Interviewer: Which surface of the target, the Co2+/Mg2+ efflux protein ApaG from Candidatus Trichorickettsia mobilis, does this 69-residue minibinder cover?

Target: MGISANQKQWIFIESTEDVRVSVQPEFYAEGSKIEQNSFVWLYSIRIENLSEIPIQVVGRHWQIFDANGKMEEVKGAGVVGQQPIIKPREVFEYTSQVRLFSSSGLMLGRYFAVNLATEQEFVINVPAFSLDINNDVRKIN

Starting binder: MRDPDGSQRLYIVSRRIAADGTVTVVIYLFRQDADGNRRWLRHIEVPDADADARVRELRARGYRLLEPQ

In silico complex, binder last:
Amino acid sequence: MGISANQKQWIFIESTEDVRVSVQPEFYAEGSKIEQNSFVWLYSIRIENLSEIPIQVVGRHWQIFDANGKMEEVKGAGVVGQQPIIKPREVFEYTSQVRLFSSSGLMLGRYFAVNLATEQEFVINVPAFSLDINNDVRKIN
Amino acid sequence: MRDPDGSQRLYIVSRRIAADGTVTVVIYLFRQDADGNRRWLRHIEVPDADADARVRELRARGYRLLEPQ
Repeated sequence: MGISANQKQWIFIESTEDVRVSVQPEFYAEGSKIEQNSFVWLYSIRIENLSEIPIQVVGRHWQIFDANGKMEEVKGAGVVGQQPIIKPREVFEYTSQVRLFSSSGLMLGRYFAVNLATEQEFVINVPAFSLDINNDVRKIN
Repeated sequence: MRDPDGSQRLYIVSRRIAADGTVTVVIYLFRQDADGNRRWLRHIEVPDADADARVRELRARGYRLLEPQ
């Protein structure tokens, strides 16, 4: 939050089985080299455990598309070097970044988690979210 | 649903919420070939009220929901 009132600020939200994921992407101009077709976004994620059972995020899977349609996959253990345990009614937040060689893109994602009461594995869906440096003029004008 | 070359037309729907509470539905469109390679084509933004009609139109054109596993 904290972006000027003249820019669109939006959050993508999706819930899976009492776990809510919110994503706020933000173009990171200082980390970008637009003249070299290098574009960086920050994306801030909140993983909120709305249940009464502790969970642990143990993995992630991203599909990252650029404006040319090319897709790159990222799979890995945990998030930001951690496998956080999120207690009932608690939130885990982090910010990460992605670099594209186009001015727009798309990320699809999911987390792999463990219900610590039952030891069952389950998937938490991440809402698909756009990476864009321009406002969508159809929505405003 | 597959085209003659074995590829599929797929979509996924996201909700984007602005600071003022306005909801925009974003529909992302993909093509997936017979080998499973997925390519993003474009996206469509619609007001929340128009989303069901737009999805019906896409499904009539052969698009099917991209299921999270």

Designer: Mostly beta strands. The binder's first strand pairs with the target's around Ile11, while its second and third cover a hydrophobic patch formed by the target's Phe65, Leu106 and Leu108. All structures and outcomes here are computed predictions, untested by experiment. Each variant is compared with the template, the best design so far.

Interviewer: The binder's Ile17 hydrogen-bonds backbone to backbone with the target's Ile11 and rests against its Ile13. Which way does affinity move with glycine in place of Ile17?

Designer: Downward, in the prediction. The backbone bond survives, but the Ile13 contact goes. Glycine probably costs both hydrophobic packing and strand rigidity.

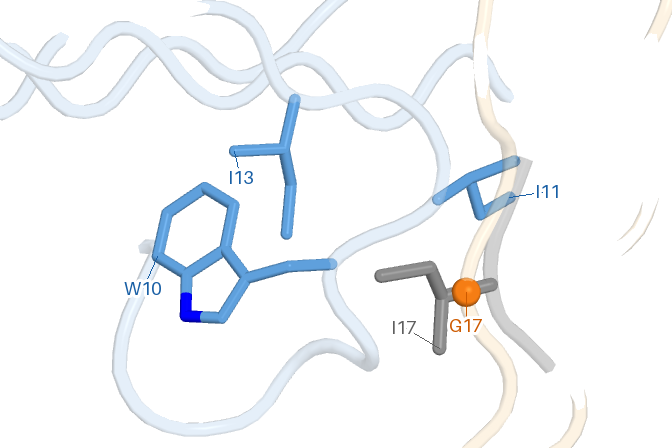
Glycine in place of Ile17 near the target's Trp10, Ile11 and Ile13, with the old side chain gray, the new orange and target residues blue. Each close-up shows one of several predicted models, with close polar atoms joined by dashes; a bond that most other predictions lack is treated as absent in the text.

Interviewer: The binder's Phe30 sits on the target's Phe65, Leu106 and Leu108. Imagine a variant with tyrosine in place of Phe30. How would it compare?

Designer: Its predicted affinity is far lower. The model cannot place it reliably, so its contacts are unknown. Possibly the hydroxyl finds neither room nor a partner in that greasy patch.

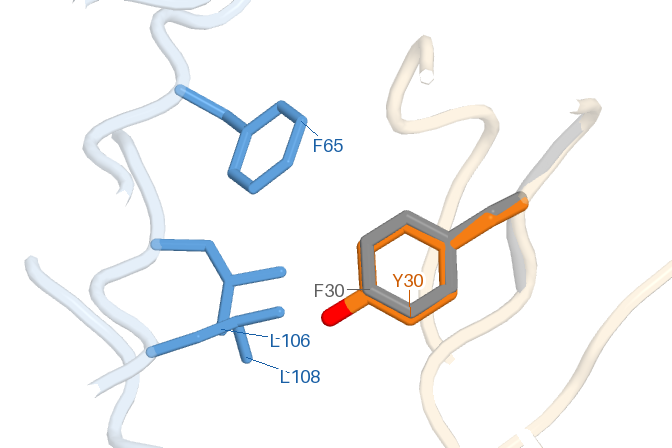
Tyrosine in place of Phe30, overlaid on the earlier pose beside the target's Phe65, Leu106 and Leu108.

Interviewer: Pro68, in the binder's tail, only grazes the target's Asn125. Does methionine in place of Pro68 improve recognition?

Designer: Yes, predicted recognition improves. Methionine lies against the target's His61, Trp62, Gln63, Leu108, Gly109 and Arg110, and the binder's Ile12 and Leu66 now meet Leu108 too. The long, flexible side chain seems to anchor the tail. This becomes the template.

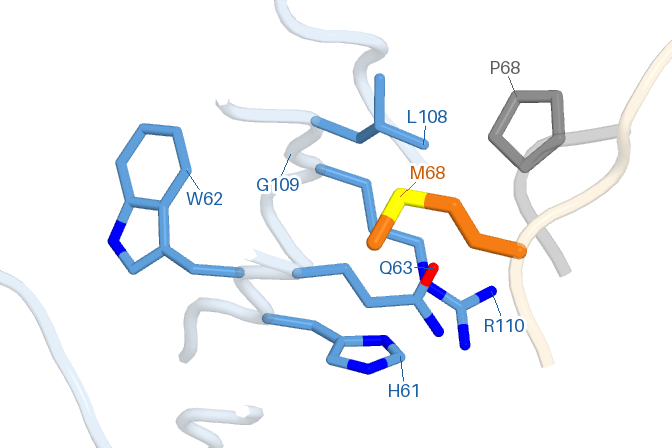
Methionine in place of Pro68 among the target's His61, Trp62, Gln63, Leu108, Gly109 and Arg110, with the old binder overlaid on the new pose.

Interviewer: The binder's Tyr28 contacts the target's Leu106, Ala128 and Ser130, hydrogen-bonding to that serine. What is phenylalanine in place of Tyr28 likely to do to binding?

Designer: Likely enhance it. The hydrogen bonds vanish, but the ring keeps its neighbours and adds the target's Phe129, while the binder's Trp40 gains contact with the target's Asp66 and Ala67. Perhaps those bonds never repaid the cost of taking the hydroxyl out of water. The substitution carries forward.

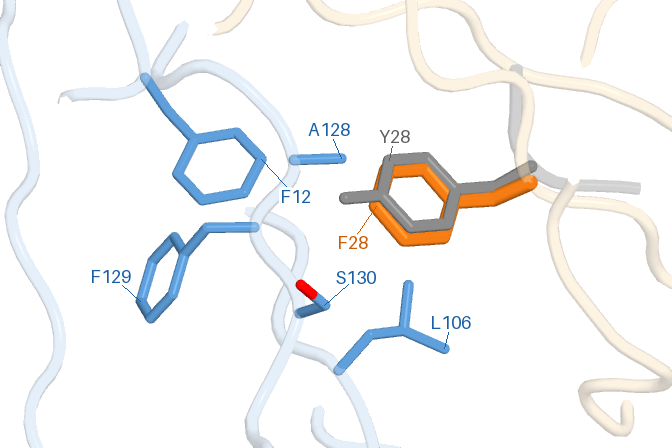
Phenylalanine in place of Tyr28, with the target's Leu106, Ala128, Phe129 and Ser130.

Interviewer: The binder's Arg38 hydrogen-bonds to the target's Gln63 and leans on its Phe65. Where does affinity go with aspartate in place of Arg38?

Designer: Predicted affinity stays about level, so the template stands. Aspartate still touches Phe65 but loses the Gln63 bond, suggesting that neither that bond nor the positive charge is essential.

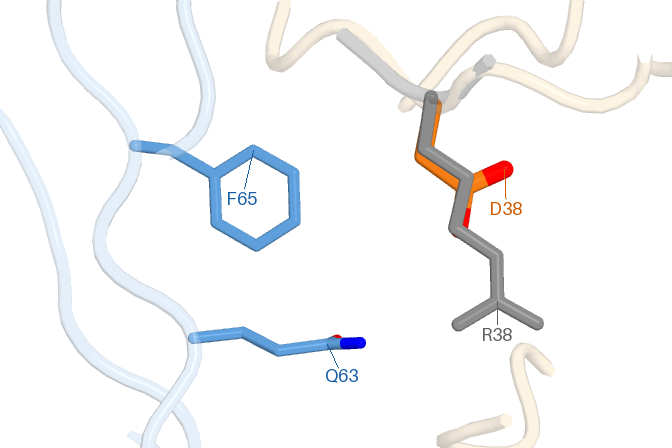
Aspartate in place of Arg38, near the target's Gln63 and Phe65.

Interviewer: The binder's Leu66 rests on the target's Leu108. How would a variant with valine in place of Leu66 compare?

Designer: Its expected affinity is much lower. Valine hardly reaches Leu108. It is hydrophobic too, so the problem is probably its shorter reach.

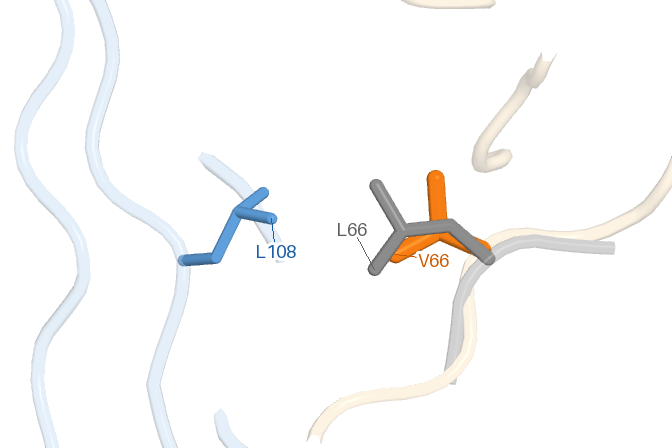
Valine in place of Leu66, beside the target's Leu108.

Interviewer: Back to the binder's Arg38, against the target's Gln63 and Phe65. Does tyrosine in place of Arg38 improve recognition?

Designer: No, predicted recognition worsens sharply. Tyrosine touches the target's Phe65 and Met71, but the binder's Phe30 loses Leu108, and its Trp40 loses Phe65 and Asp66. Aspartate gives up the Gln63 bond harmlessly, so the likelier cause is the bulky ring disturbing its neighbours.

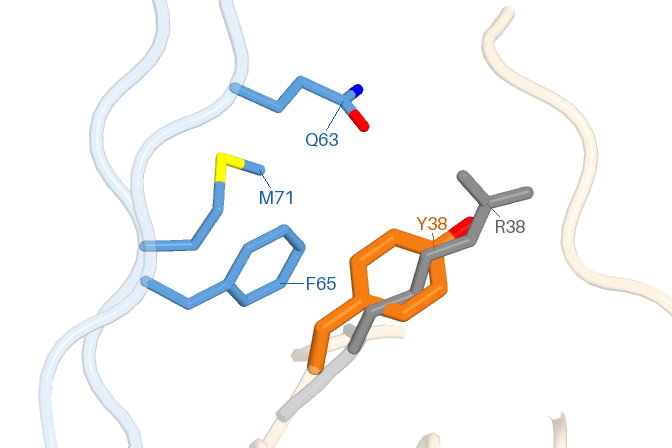
Tyrosine in place of Arg38, with the target's Gln63, Phe65 and Met71.

Interviewer: The template's Met68 contacts the target's His61, Gln63, Leu108, Gly109 and Arg110. What might proline in place of Met68 do?

Designer: Likely diminish binding greatly. The restored proline makes no lasting contact, and the binder's Leu66 comes away from Leu108, supporting the idea that methionine holds the tail down.

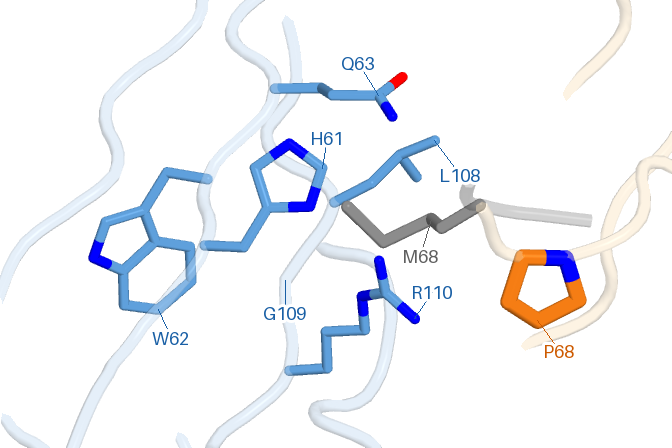
Proline in place of Met68, near the target's His61, Gln63, Leu108 and Arg110.

Interviewer: At that same site, which way does affinity move with isoleucine in place of Met68?

Designer: Downward, by the model. Of methionine's partners, isoleucine keeps only the target's Arg110. A shorter, branched chain apparently cannot fill the site, however hydrophobic it is.

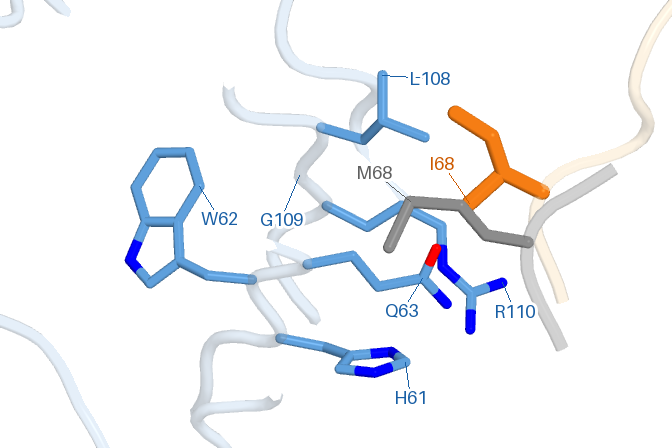
Isoleucine in place of Met68, near the target's His61, Gln63, Leu108 and Arg110.

Interviewer: The binder's Glu45 just brushes the target's Lys139. Imagine isoleucine in place of Glu45. How does that compare?

Designer: Predicted affinity is higher, making this the new template. Isoleucine only skims the target's Asp136 and Lys139, so packing explains little, though the binder's Asp20 gains a salt bridge to the target's Lys8. Glu45 lies near Asp136 in the starting design, so removing a like charge may help, as may isoleucine's preference for strands.

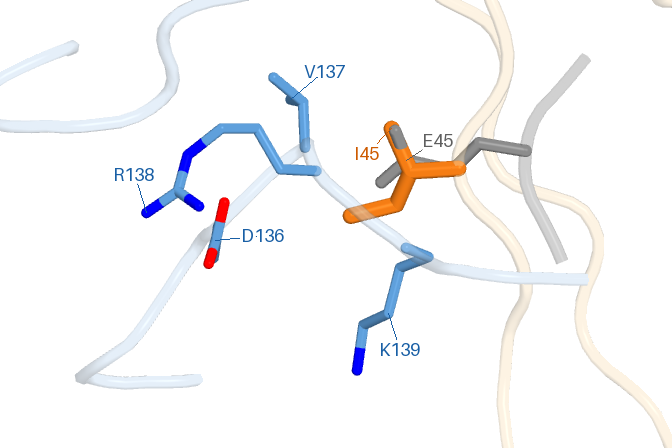
Isoleucine in place of Glu45, near the target's Asp136 and Lys139.

Interviewer: The binder's Arg15 makes a backbone hydrogen bond with the backbone of the target's Ile13. Does lysine in place of Arg15 improve recognition?

Designer: No, predicted recognition is essentially unaffected, and arginine stays. The bond persists, as one would expect of a main-chain interaction.

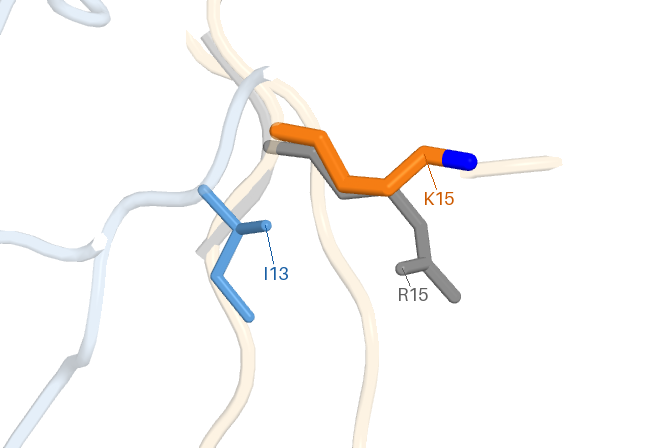
Lysine in place of Arg15, beside the target's Ile13.

Interviewer: The backbone of the binder's Gln69 hydrogen-bonds to the target's Arg110. What is leucine in place of Gln69 likely to do?

Designer: Likely little to binding, so glutamine remains. Leucine keeps the backbone bond. The salt bridge from the binder's Asp20 to the target's Lys8 disappears, hinting that it contributes little.

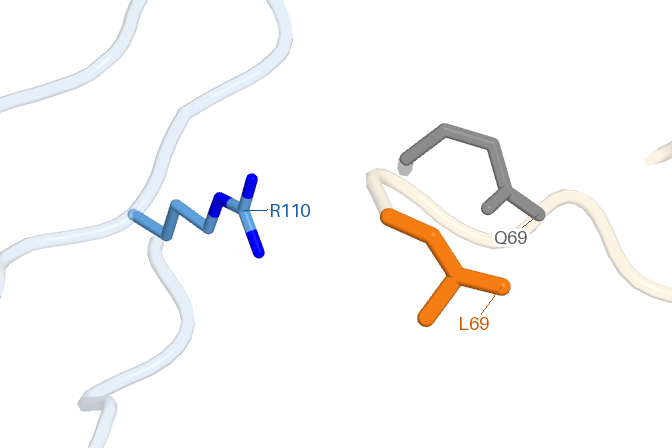
Leucine in place of Gln69, beside the target's Arg110.

Interviewer: The binder's Val46 has no consistent target contact. Which way does affinity move with methionine in place of Val46?

Designer: Hardly at all in the prediction, and the template is unchanged. Methionine merely grazes the target's Lys139, probably too lightly to matter.

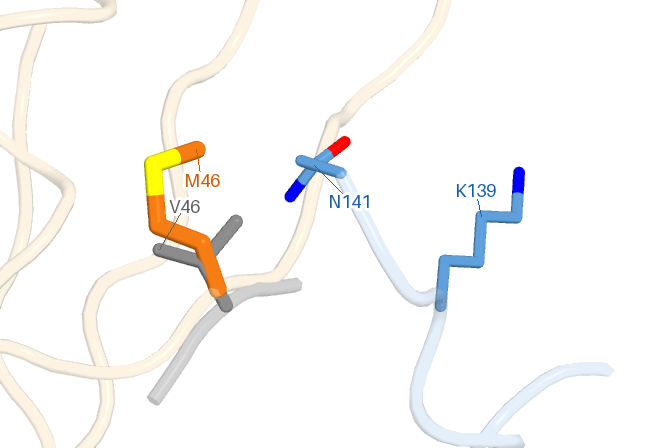
Methionine in place of Val46, near the target's Lys139 and Asn141.

Interviewer: The binder's Arg16 lies on the target's Trp10 and Phe12. How would proline in place of Arg16 compare?

Designer: Modelled affinity is lower. Proline touches both rings, and some new contacts appear nearby, but the binder's Arg15 loses its backbone bond to the target's Ile13. The binder's Ala18 also leaves Trp10, and the Asp20 salt bridge goes. Proline's constrained backbone probably distorts the paired strand.

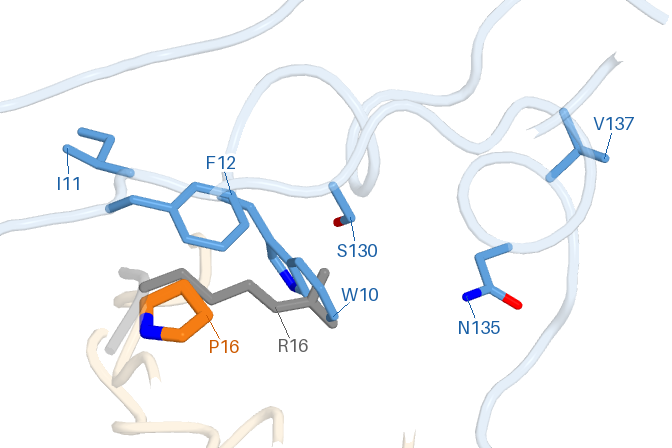
Proline in place of Arg16, with the target's Trp10, Ile11 and Phe12.

Interviewer: Arg61, on the binder's helix, makes no stable target contact. Does glutamate in place of Arg61 improve recognition?

Designer: No, computed recognition is about the same, so it is not adopted. Glutamate makes no stable contact either, and the charge reversal is presumably too remote to matter.

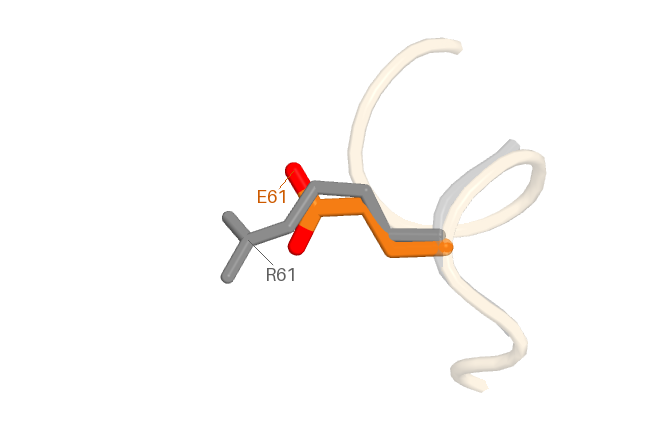
Glutamate in place of Arg61, with no target residue close enough to draw.

Interviewer: The binder's Thr24 touches the target's Trp10. What is glutamine in place of Thr24 likely to do to binding?

Designer: Likely nothing much, and threonine stays. Glutamine also touches Trp10, so either polar side chain seems to serve.

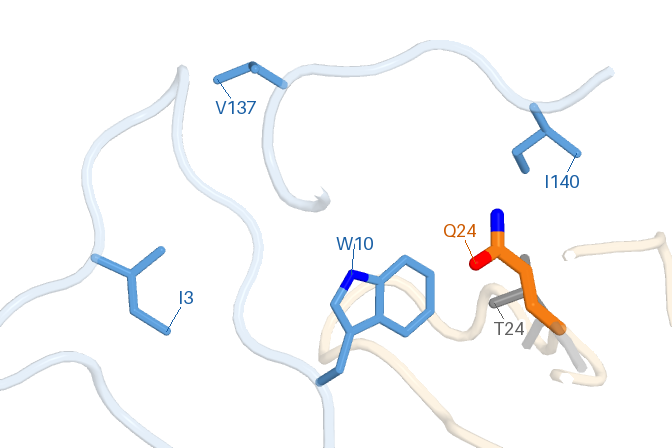
Glutamine in place of Thr24, near the target's Ile3, Trp10, Val137 and Ile140.

Interviewer: Which design comes out best overall?

Designer: The one with methionine in place of Pro68, phenylalanine in place of Tyr28 and isoleucine in place of Glu45. Its predicted binding is far better than the starting design's, and the model is confident of its interface.

Final binder: MRDPDGSQRLYIVSRRIAADGTVTVVIFLFRQDADGNRRWLRHIIVPDADADARVRELRARGYRLLEMQ

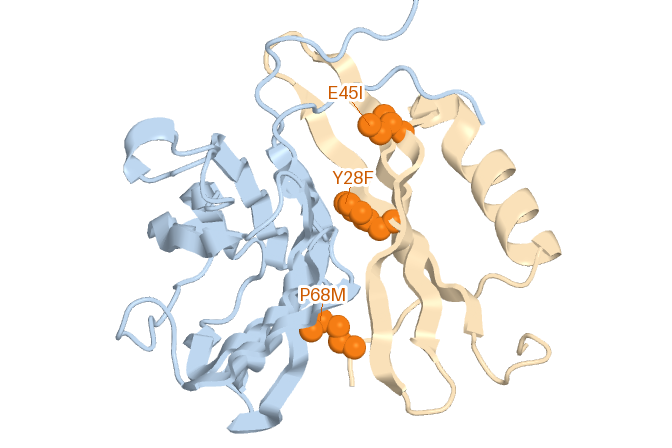
The whole final complex, with the target pale blue, the binder pale orange and side chains that differ from the start as orange spheres.

Interviewer: So what does this target want from a binder?

Designer: The predictions favor hydrophobic side chains of the right shape over the target's Phe65, Leu106 and Leu108. On the binder, that means phenylalanine at 28 and 30, leucine at 66 and a long, unbranched methionine at 68. The binder's Trp40 also covers this patch, though no variant tests it. The predictions further favor a regular first strand paired with the target's Ile11 and Ile13, with isoleucine at binder position 17, and isoleucine over glutamate at 45, near the target's Asp136. Binder positions 15, 24, 46, 61 and 69 tolerate the substitutions tried.

The features to avoid, by these predictions, are ring hydroxyls at 28 and 30, a bulky tyrosine at 38, shorter side chains at 66 and 68, and proline at 16 or glycine at 17 in the pairing strand.